Editing a nanobody against EspC

The target was the excreted virulence factor EspC (Type VII ESX diderm) from Cellulomonas sp. SLBN-39.

Target sequence: MVSTPSTHPPDSSEAFERLLEDRGRALDAAGDTDGAGGLSSVRGLIWYAKGHEGVISATRAYTFASHRAEAYEQEADLYAHAGDVAREQVARRAAAAIRDVMAEGLGG

Starting nanobody, numbered sequentially along the chain: EVQLVESGGGLVQAGESLRLSCAASGSISRIHFVGWYRQPPGKQREGVAAIIDGKETLYAESVKGRFAISKANAKNTVYLQMNSLRPEDTAVYYCKVLAGSGDYWGQGTQVTVSS

In silico complex, binder last:
Amino acid sequence: MVSTPSTHPPDSSEAFERLLEDRGRALDAAGDTDGAGGLSSVRGLIWYAKGHEGVISATRAYTFASHRAEAYEQEADLYAHAGDVAREQVARRAAAAIRDVMAEGLGG
Amino acid sequence: EVQLVESGGGLVQAGESLRLSCAASGSISRIHFVGWYRQPPGKQREGVAAIIDGKETLYAESVKGRFAISKANAKNTVYLQMNSLRPEDTAVYYCKVLAGSGDYWGQGTQVTVSS
Repeated sequence: MVSTPSTHPPDSSEAFERLLEDRGRALDAAGDTDGAGGLSSVRGLIWYAKGHEGVISATRAYTFASHRAEAYEQEADLYAHAGDVAREQVARRAAAAIRDVMAEGLGG
Repeated sequence: EVQLVESGGGLVQAGESLRLSCAASGSISRIHFVGWYRQPPGKQREGVAAIIDGKETLYAESVKGRFAISKANAKNTVYLQMNSLRPEDTAVYYCKVLAGSGDYWGQGTQVTVSS
């Protein structure tokens, strides 16, 4: 290699993971276990992906978060159509928590 | 204090099957994620299988079609059925649970597959 390599740190998922964990604990302490659960599902996917890929990018971690939030929103829409308000609200709180953390992490 | 206990490991011949179990010793709030992970000798820990909210399953490519994750809701027990075992499946297998009440790891169970 004849060029001097750039030494910028990789844009890893680690900062986002810490934010998910911190907010999850805060939501749980405040009694919002559905929101905390939503964040835990994203943390699980990130941890699983790291087991295959080693380090994953923040962008890829945000993609996992976005897909999980969408899945919860789709579930909530189905429950709303079925008149199951309790399950609808569980899914909506999970999705909202995910989207709130995503917005905060992007410099909110 | 809640502990996760993995069981079902052992020494088997290539081509044989094992069923791993992961059970909580106490109360855990709603479980949102369960993953099985393994630590092969001298290598980094790697994901094997996961189940999200008791519904969506994910598998490492190396185990698809051979391993199956399932959850027994009534007992808060998660299983990993491991068929057609190969020597490269040799590892300590861990169960990881993410719940509203916190994160939990088990102590691991050894699986050794002889050729």

All structures and binding changes described here were predicted by computation, and none was measured.

1. Methionine in place of the binder's Ala50 was predicted to be very damaging. The alanine, in CDR2, had rested its methyl group against target Tyr48, whereas the variant could not be placed reliably on EspC. The long methionine probably needed more room than the aromatic ring left.

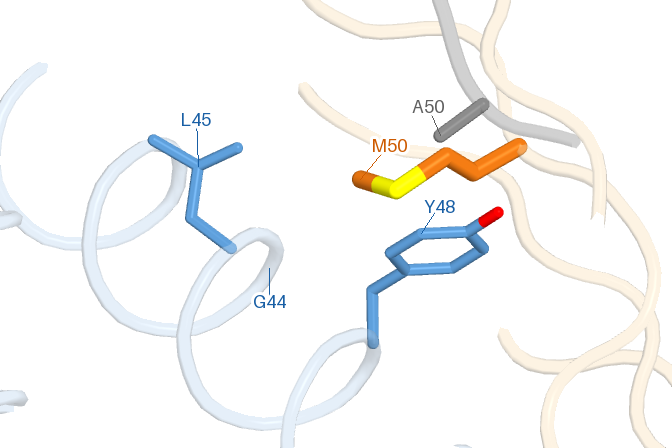
Methionine in place of Ala50 near target Gly44, Leu45 and Tyr48, with the old side chain gray, the new one orange and target residues blue. These views use one predicted model apiece and draw its polar contacts as dashes; the description keeps to bonds found in a majority of the models.

2. Leucine in place of His32 in CDR1, with glycine in place of Leu98 in CDR3, scored far below the starting design. His32 had lain against target Gly37 and Ser40, and Leu98 against target Ser40 and Arg43. No dependable binding arrangement emerged. One edit removed a polar group and the other an entire side chain, and either could have been responsible.

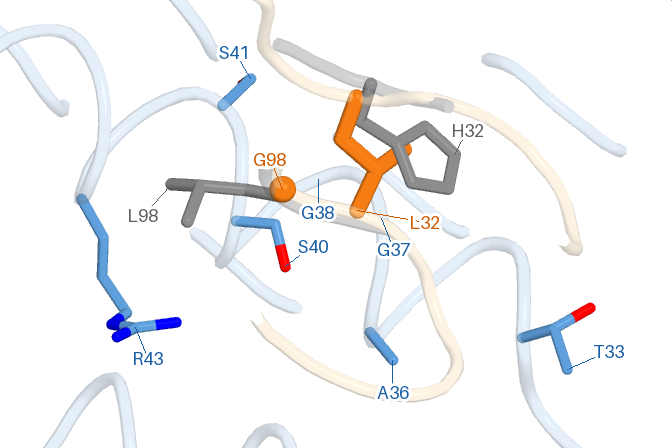
Leucine in place of His32 and glycine in place of Leu98, laid onto the earlier design's pose near target Gly37, Ser40 and Arg43.

3. Leucine in place of Ile52 and aspartate in place of Glu56, both in CDR2, were computed to be strongly unfavorable. Ile52 had touched target Leu45, and Glu56 had formed a salt bridge with target Arg68, but the variant's position was uncertain. Even these conservative edits changed geometry: leucine moved a branch point, and aspartate shortened the reach of the charge.

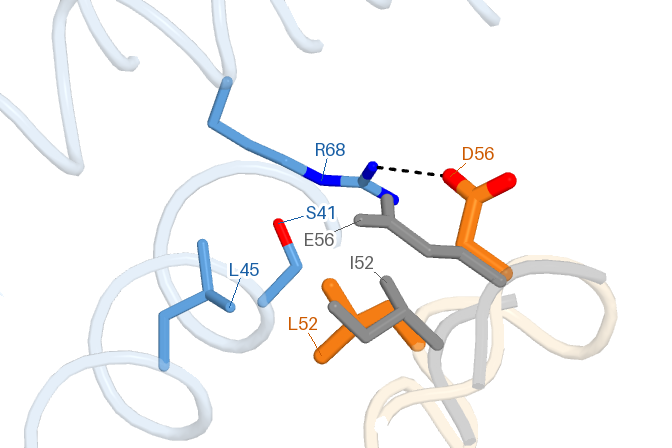
Leucine in place of Ile52 and aspartate in place of Glu56, with target Ser41, Leu45 and Arg68.

4. Phenylalanine in place of the binder's Ala50, with glutamine in place of Leu98, scored far below the start. The original residues had met target Tyr48 and target Ser40 and Arg43, respectively, and the variant gave no trustworthy complex. Crowding at position 50 would agree with trial 1, although the polar glutamine may also have contributed.

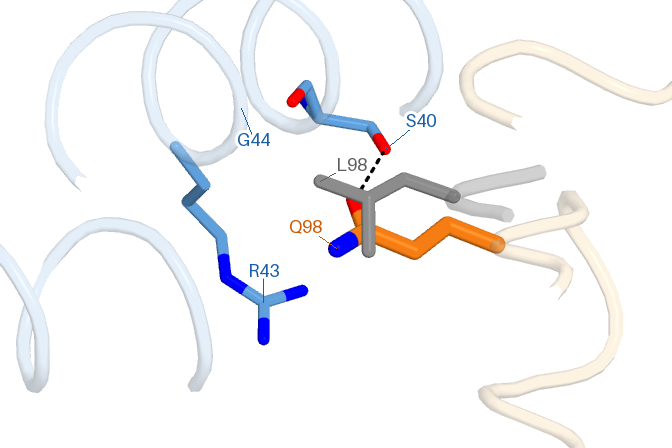
Glutamine in place of Leu98, with target Ser40, Arg43 and Gly44.

5. Tyrosine in place of Arg30 in CDR1 and glutamine in place of Asp53 in CDR2 were predicted to be highly damaging. Arg30 had only grazed target Asp34, while Asp53 had made a salt bridge to target Arg68 and a hydrogen bond to target Tyr72. The new binding mode was unresolved. Each edit removed a charge complementary to its target neighbor, which may explain the loss.

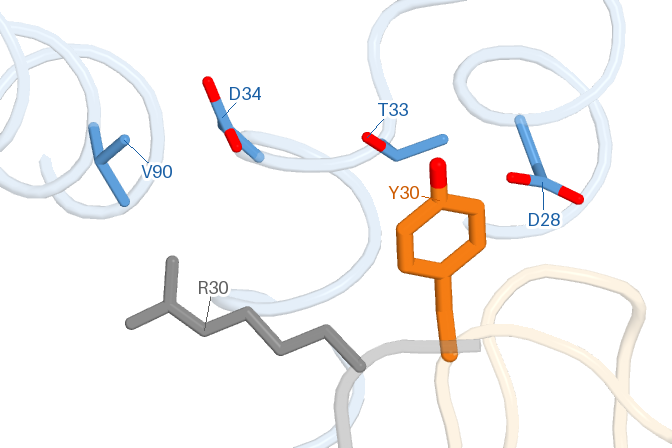
Tyrosine in place of Arg30, with target Asp28, Thr33, Asp34 and Val90.

6. Leucine in place of Phe33 in CDR1, with phenylalanine in place of Tyr59 in CDR2, was computed to be very unfavorable. Phe33 had covered target Gly44, and Tyr59 had just brushed target Tyr48. The variant had no reliable placement. A glycine leaves a shallow patch on a helix that a flat ring can cover, so losing the ring was a plausible cause, though this trial did not isolate it.

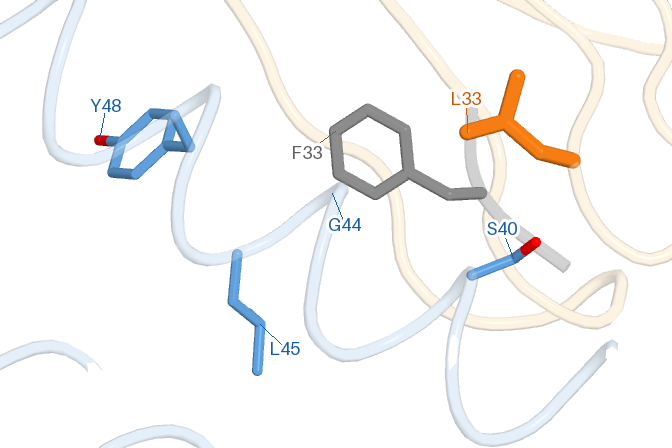
Leucine in place of Phe33, with target Ser40, Gly44, Leu45 and Tyr48.

7. Alanine in place of Val34 in CDR1 and leucine in place of Gly54 in CDR2 were predicted to be advantageous. Neither position touched the target consistently before or after, so the contacts did not explain the gain. Both edits were carried forward, and this variant became the best design so far.

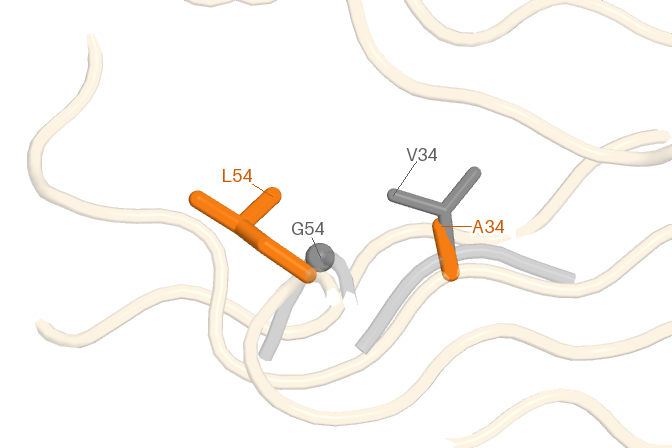
Alanine in place of Val34 and leucine in place of Gly54, with no target residue close enough to be drawn.

8. Alanine in place of Gly35 in CDR1, with lysine in place of Ile52 in CDR2, scored far below the best design so far. Gly35 had lightly touched target Trp47, and Ile52 had leaned on target Leu45. No convincing complex resulted. The added methyl may have crowded the tryptophan, or the lysine's charge may have been ill suited beside target Leu45 and Arg68.

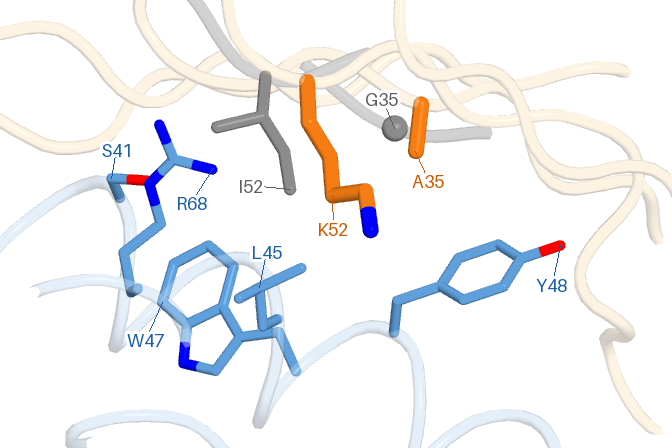
Lysine in place of Ile52 and alanine in place of Gly35, with target Leu45, Trp47, Tyr48 and Arg68.

9. Asparagine in place of the binder's His32 was computed to be strongly favorable. Histidine had simply rested against target Gly37. Asparagine kept that contact, hydrogen-bonded to the glycine's backbone and also met target Ser41. Its smaller amide probably fitted better against this exposed stretch of helix. Elsewhere, binder Tyr59 and Ala99 gained backbone hydrogen bonds to target Tyr48 and Ser40, respectively, while binder Glu56 lost its salt bridge to target Arg68. The edit was kept.

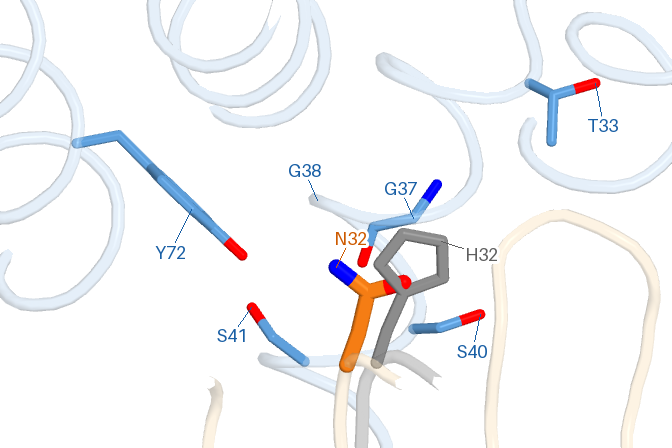
Asparagine in place of His32, with target Gly37, Ser40 and Ser41.

10. Arginine in place of Lys55 in CDR2 and serine in place of Gly100 in CDR3 were predicted to be very damaging. Arginine preserved the salt bridge to target Glu75 and added close contact with it. Serine settled against target Thr33, where glycine had skimmed target Asp28, Thr33, Ala36, Gly37 and Ser40. Binder Glu56 also regained its bridge to target Arg68. These apparent gains did not account for the result.

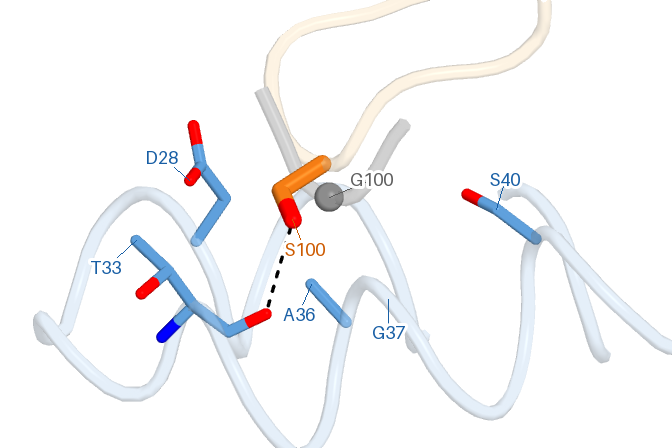
Serine in place of Gly100, with target Asp28, Thr33, Ala36, Gly37 and Ser40.

11. Leucine in place of the binder's Phe33, now alone, scored far below the best design so far. In that design the ring spanned target Gly44, Trp47 and Tyr48, and without it the binder's placement became uncertain. Hydrophobicity by itself seemed insufficient here, with the ring's breadth and flatness probably important.

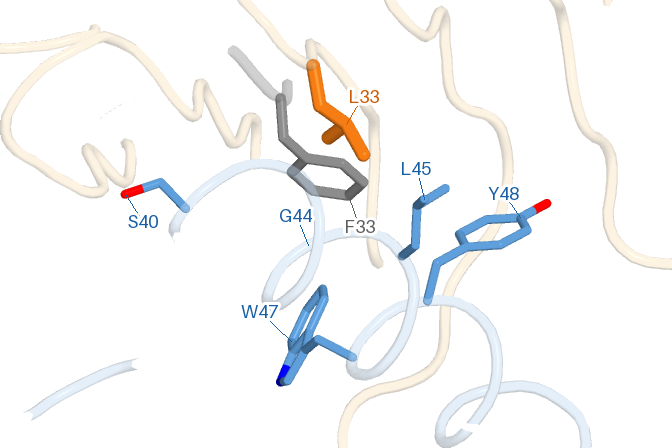
Leucine in place of Phe33, with target Gly44, Trp47 and Tyr48.

12. Valine in place of Ile52 in CDR2, with serine in place of Gly102 in CDR3, was computed to be favorable. Valine retained isoleucine's contacts with target Leu45 and Arg68 and added target Ser41, while position 102 had no lasting contact in either form. Binder Val48 gained a backbone hydrogen bond to target Tyr48, and binder Leu54 reached target Ala71. Binder Asp53 exchanged its salt bridge with target Arg68 for a backbone hydrogen bond, and binder Asn32 lost its hydrogen bond to target Gly37 and its contact with Ser41. The smaller valine may have let CDR2 settle closer, but neither edit was tested alone. Both were carried forward.

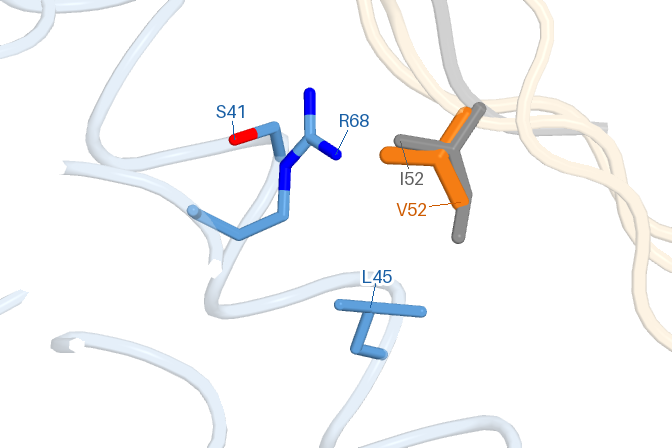
Valine in place of Ile52, with target Ser41, Leu45 and Arg68.

13. Aspartate in place of the binder's Asn32 and isoleucine in place of Leu98 scored far below the best design so far. Aspartate touched target Ser40 as well as Gly37, and isoleucine kept leucine's partners, target Ser40 and Arg43. Binder Arg30 gained polar links to target Thr33 and Asp34, as did binder Gly47 to target His52. However, binder Asp53 lost its backbone bond to target Arg68, and binder Leu54 left target Ala71 and Tyr72. The loosening of CDR2 may have outweighed the gains.

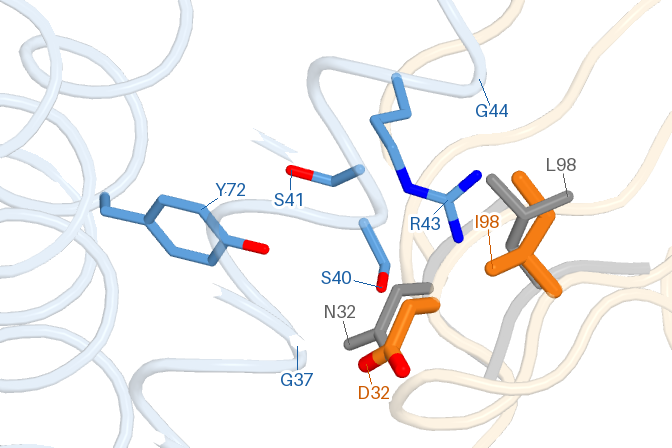
Isoleucine in place of Leu98 and aspartate in place of Asn32, with target Gly37, Ser40 and Arg43.

14. Arginine in place of Ser29 in CDR1, with aspartate in place of Tyr59 in CDR2, was predicted to be damaging. Arginine firmed up serine's faint contact with target Thr33 and formed a salt bridge to target Asp28, while position 59 still only grazed target Tyr48. Binder Asp53 and Lys55 gained bridges to target Arg68 and Glu75. Against this, three CDR2 positions gave ground: Val52 left target Ser41, Asp53 lost its backbone bond to target Arg68, and Leu54 left target Ala71. Close fit seemed to matter more than added charge pairs.

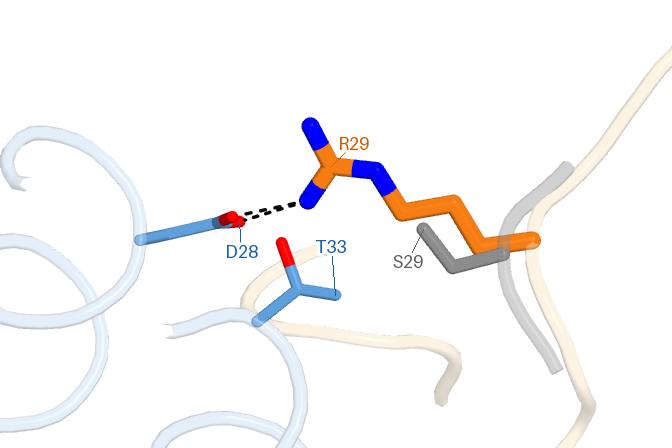
Arginine in place of Ser29, with target Asp28 and Thr33.

15. Threonine in place of Phe33 in CDR1 and glutamate in place of Asp103 in CDR3 were computed to be highly unfavorable. Phe33 had covered target Gly44, Trp47 and Tyr48, and Asp103 had paired with target Arg43. The variant could not be positioned with confidence. Loss of the ring was the likelier cause given trial 11, though the longer acid could have added to it.

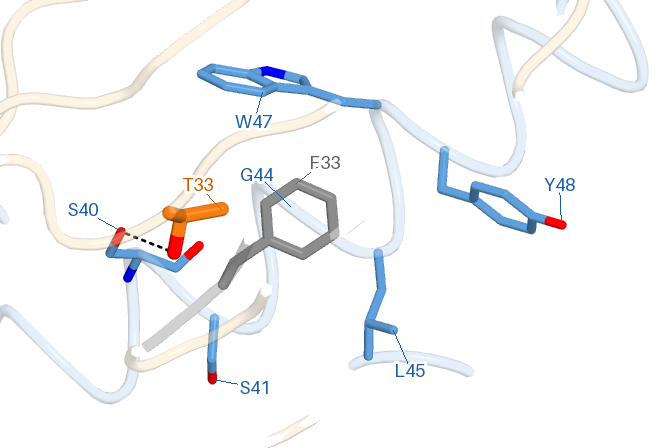
Threonine in place of Phe33, with target Gly44, Trp47 and Tyr48.

16. Asparagine in place of the binder's Ala50 was predicted to be very damaging. Like alanine, it touched target Tyr48, but the neighboring CDR2 contacts with target Ser41 and Ala71 disappeared, and binder Asp53 reverted from a backbone bond to a salt bridge with target Arg68. Since both polar asparagine and nonpolar methionine fared badly as single edits, size was the simplest explanation.

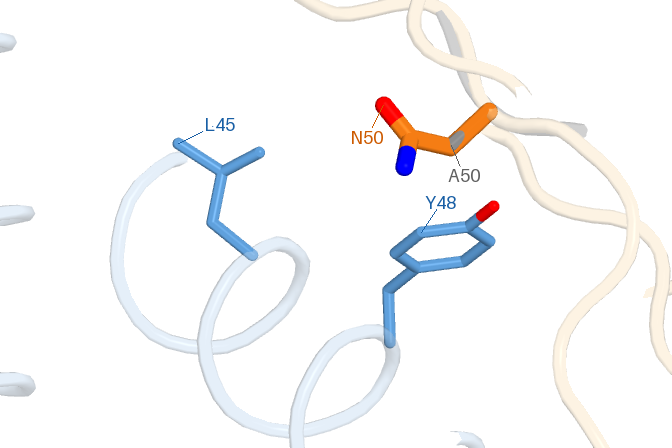
Asparagine in place of Ala50, with target Leu45 and Tyr48.

17. Histidine in place of the binder's Ala50, with proline in place of Leu98, scored far below the best design so far. Alanine had met target Tyr48, and leucine target Ser40 and Arg43, but no credible arrangement was found for the variant. Histidine again added bulk at position 50, and proline may have distorted the CDR3 backbone.

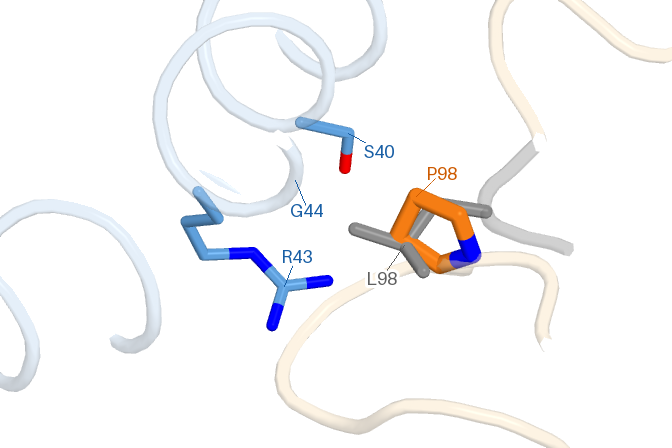
Proline in place of Leu98, laid onto the earlier design's pose near target Ser40, Arg43 and Gly44.

18. Tyrosine in place of the binder's Leu54 and asparagine in place of Gly100 were computed to be unfavorable. Leucine had lain across target Ala71, Tyr72 and Glu75, whereas tyrosine found no stable partner. Asparagine kept glycine's backbone hydrogen bond to target Ser40 and touched target Thr33. Salt bridges to target Arg68 and Glu75 and a hydrogen bond to target His52 appeared, but binder Val52 left target Ser41 and binder Asp53 lost its backbone bond. Poorer CDR2 packing was again a possible cause.

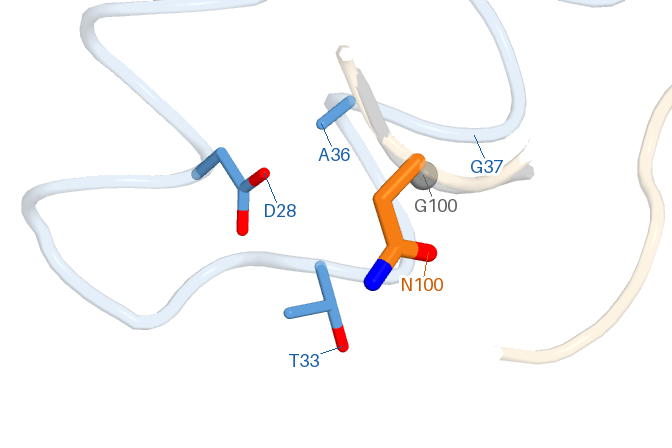
Asparagine in place of Gly100, with target Asp28, Thr33, Ala36 and Gly37.

19. Leucine in place of the binder's Phe33, this time in the design from trial 12, was predicted to be strongly damaging. Leucine reached target Gly44 and Trp47 but missed Tyr48, which the ring had also covered. Binder Val52 and Asp53 lost contacts with target Arg68, and binder Leu54 left target Ala71. This suggested that the ring also helped to seat CDR2.

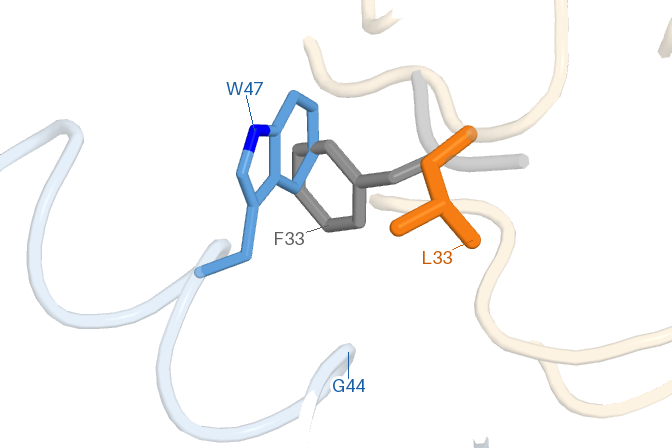
Leucine in place of Phe33, with the old binder laid onto the new pose near target Gly44 and Trp47.

The best design overall came from trial 12 and scored far above the start. It differed from the start by Asn32, Ala34, Val52, Leu54 and Ser102.

Final sequence: EVQLVESGGGLVQAGESLRLSCAASGSISRINFAGWYRQPPGKQREGVAAIVDLKETLYAESVKGRFAISKANAKNTVYLQMNSLRPEDTAVYYCKVLAGSSDYWGQGTQVTVSS

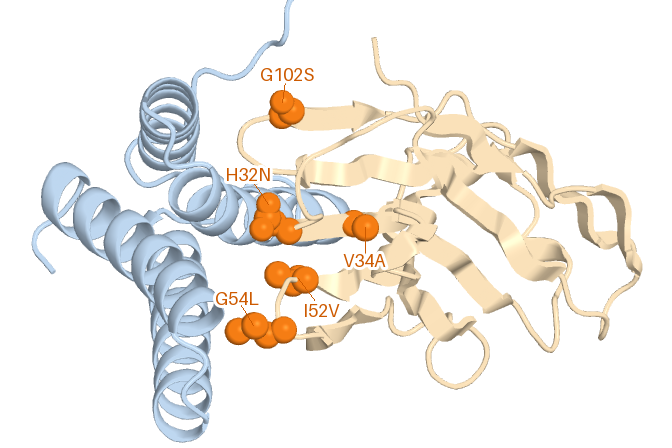
The whole final complex, with the target pale blue, the binder pale orange and the side chains that differ from the start as orange spheres.

The predictions favored a binder fitted closely around target Gly44, Trp47 and Tyr48. That patch called for the aromatic ring of binder Phe33 and the small side chain of Ala50, supported by binder Tyr37, Leu58 and Lys96. Beside target Gly37, a compact neutral amide at binder position 32 gave the only gain traced to a single edit. In CDR2, the favored designs had a beta-branched hydrophobic residue at 52 against target Leu45, leucine at 54, and aspartate at 53 and glutamate at 56 near target Arg68. In CDR3, they kept Leu98 and Gly100 at target Ser40 and Asp103 paired with target Arg43, and the final design also bonded Ser101 to target Asp28. The preferences at positions 52 to 56 and in CDR3 were less certain, because those tested were only edited in pairs.

The predictions argued against enlarging position 50, removing the ring at 33 and, more tentatively, replacing Leu98 or Gly100. They also argued against accepting extra salt bridges at the cost of the snug fit of CDR2 against the target's helices.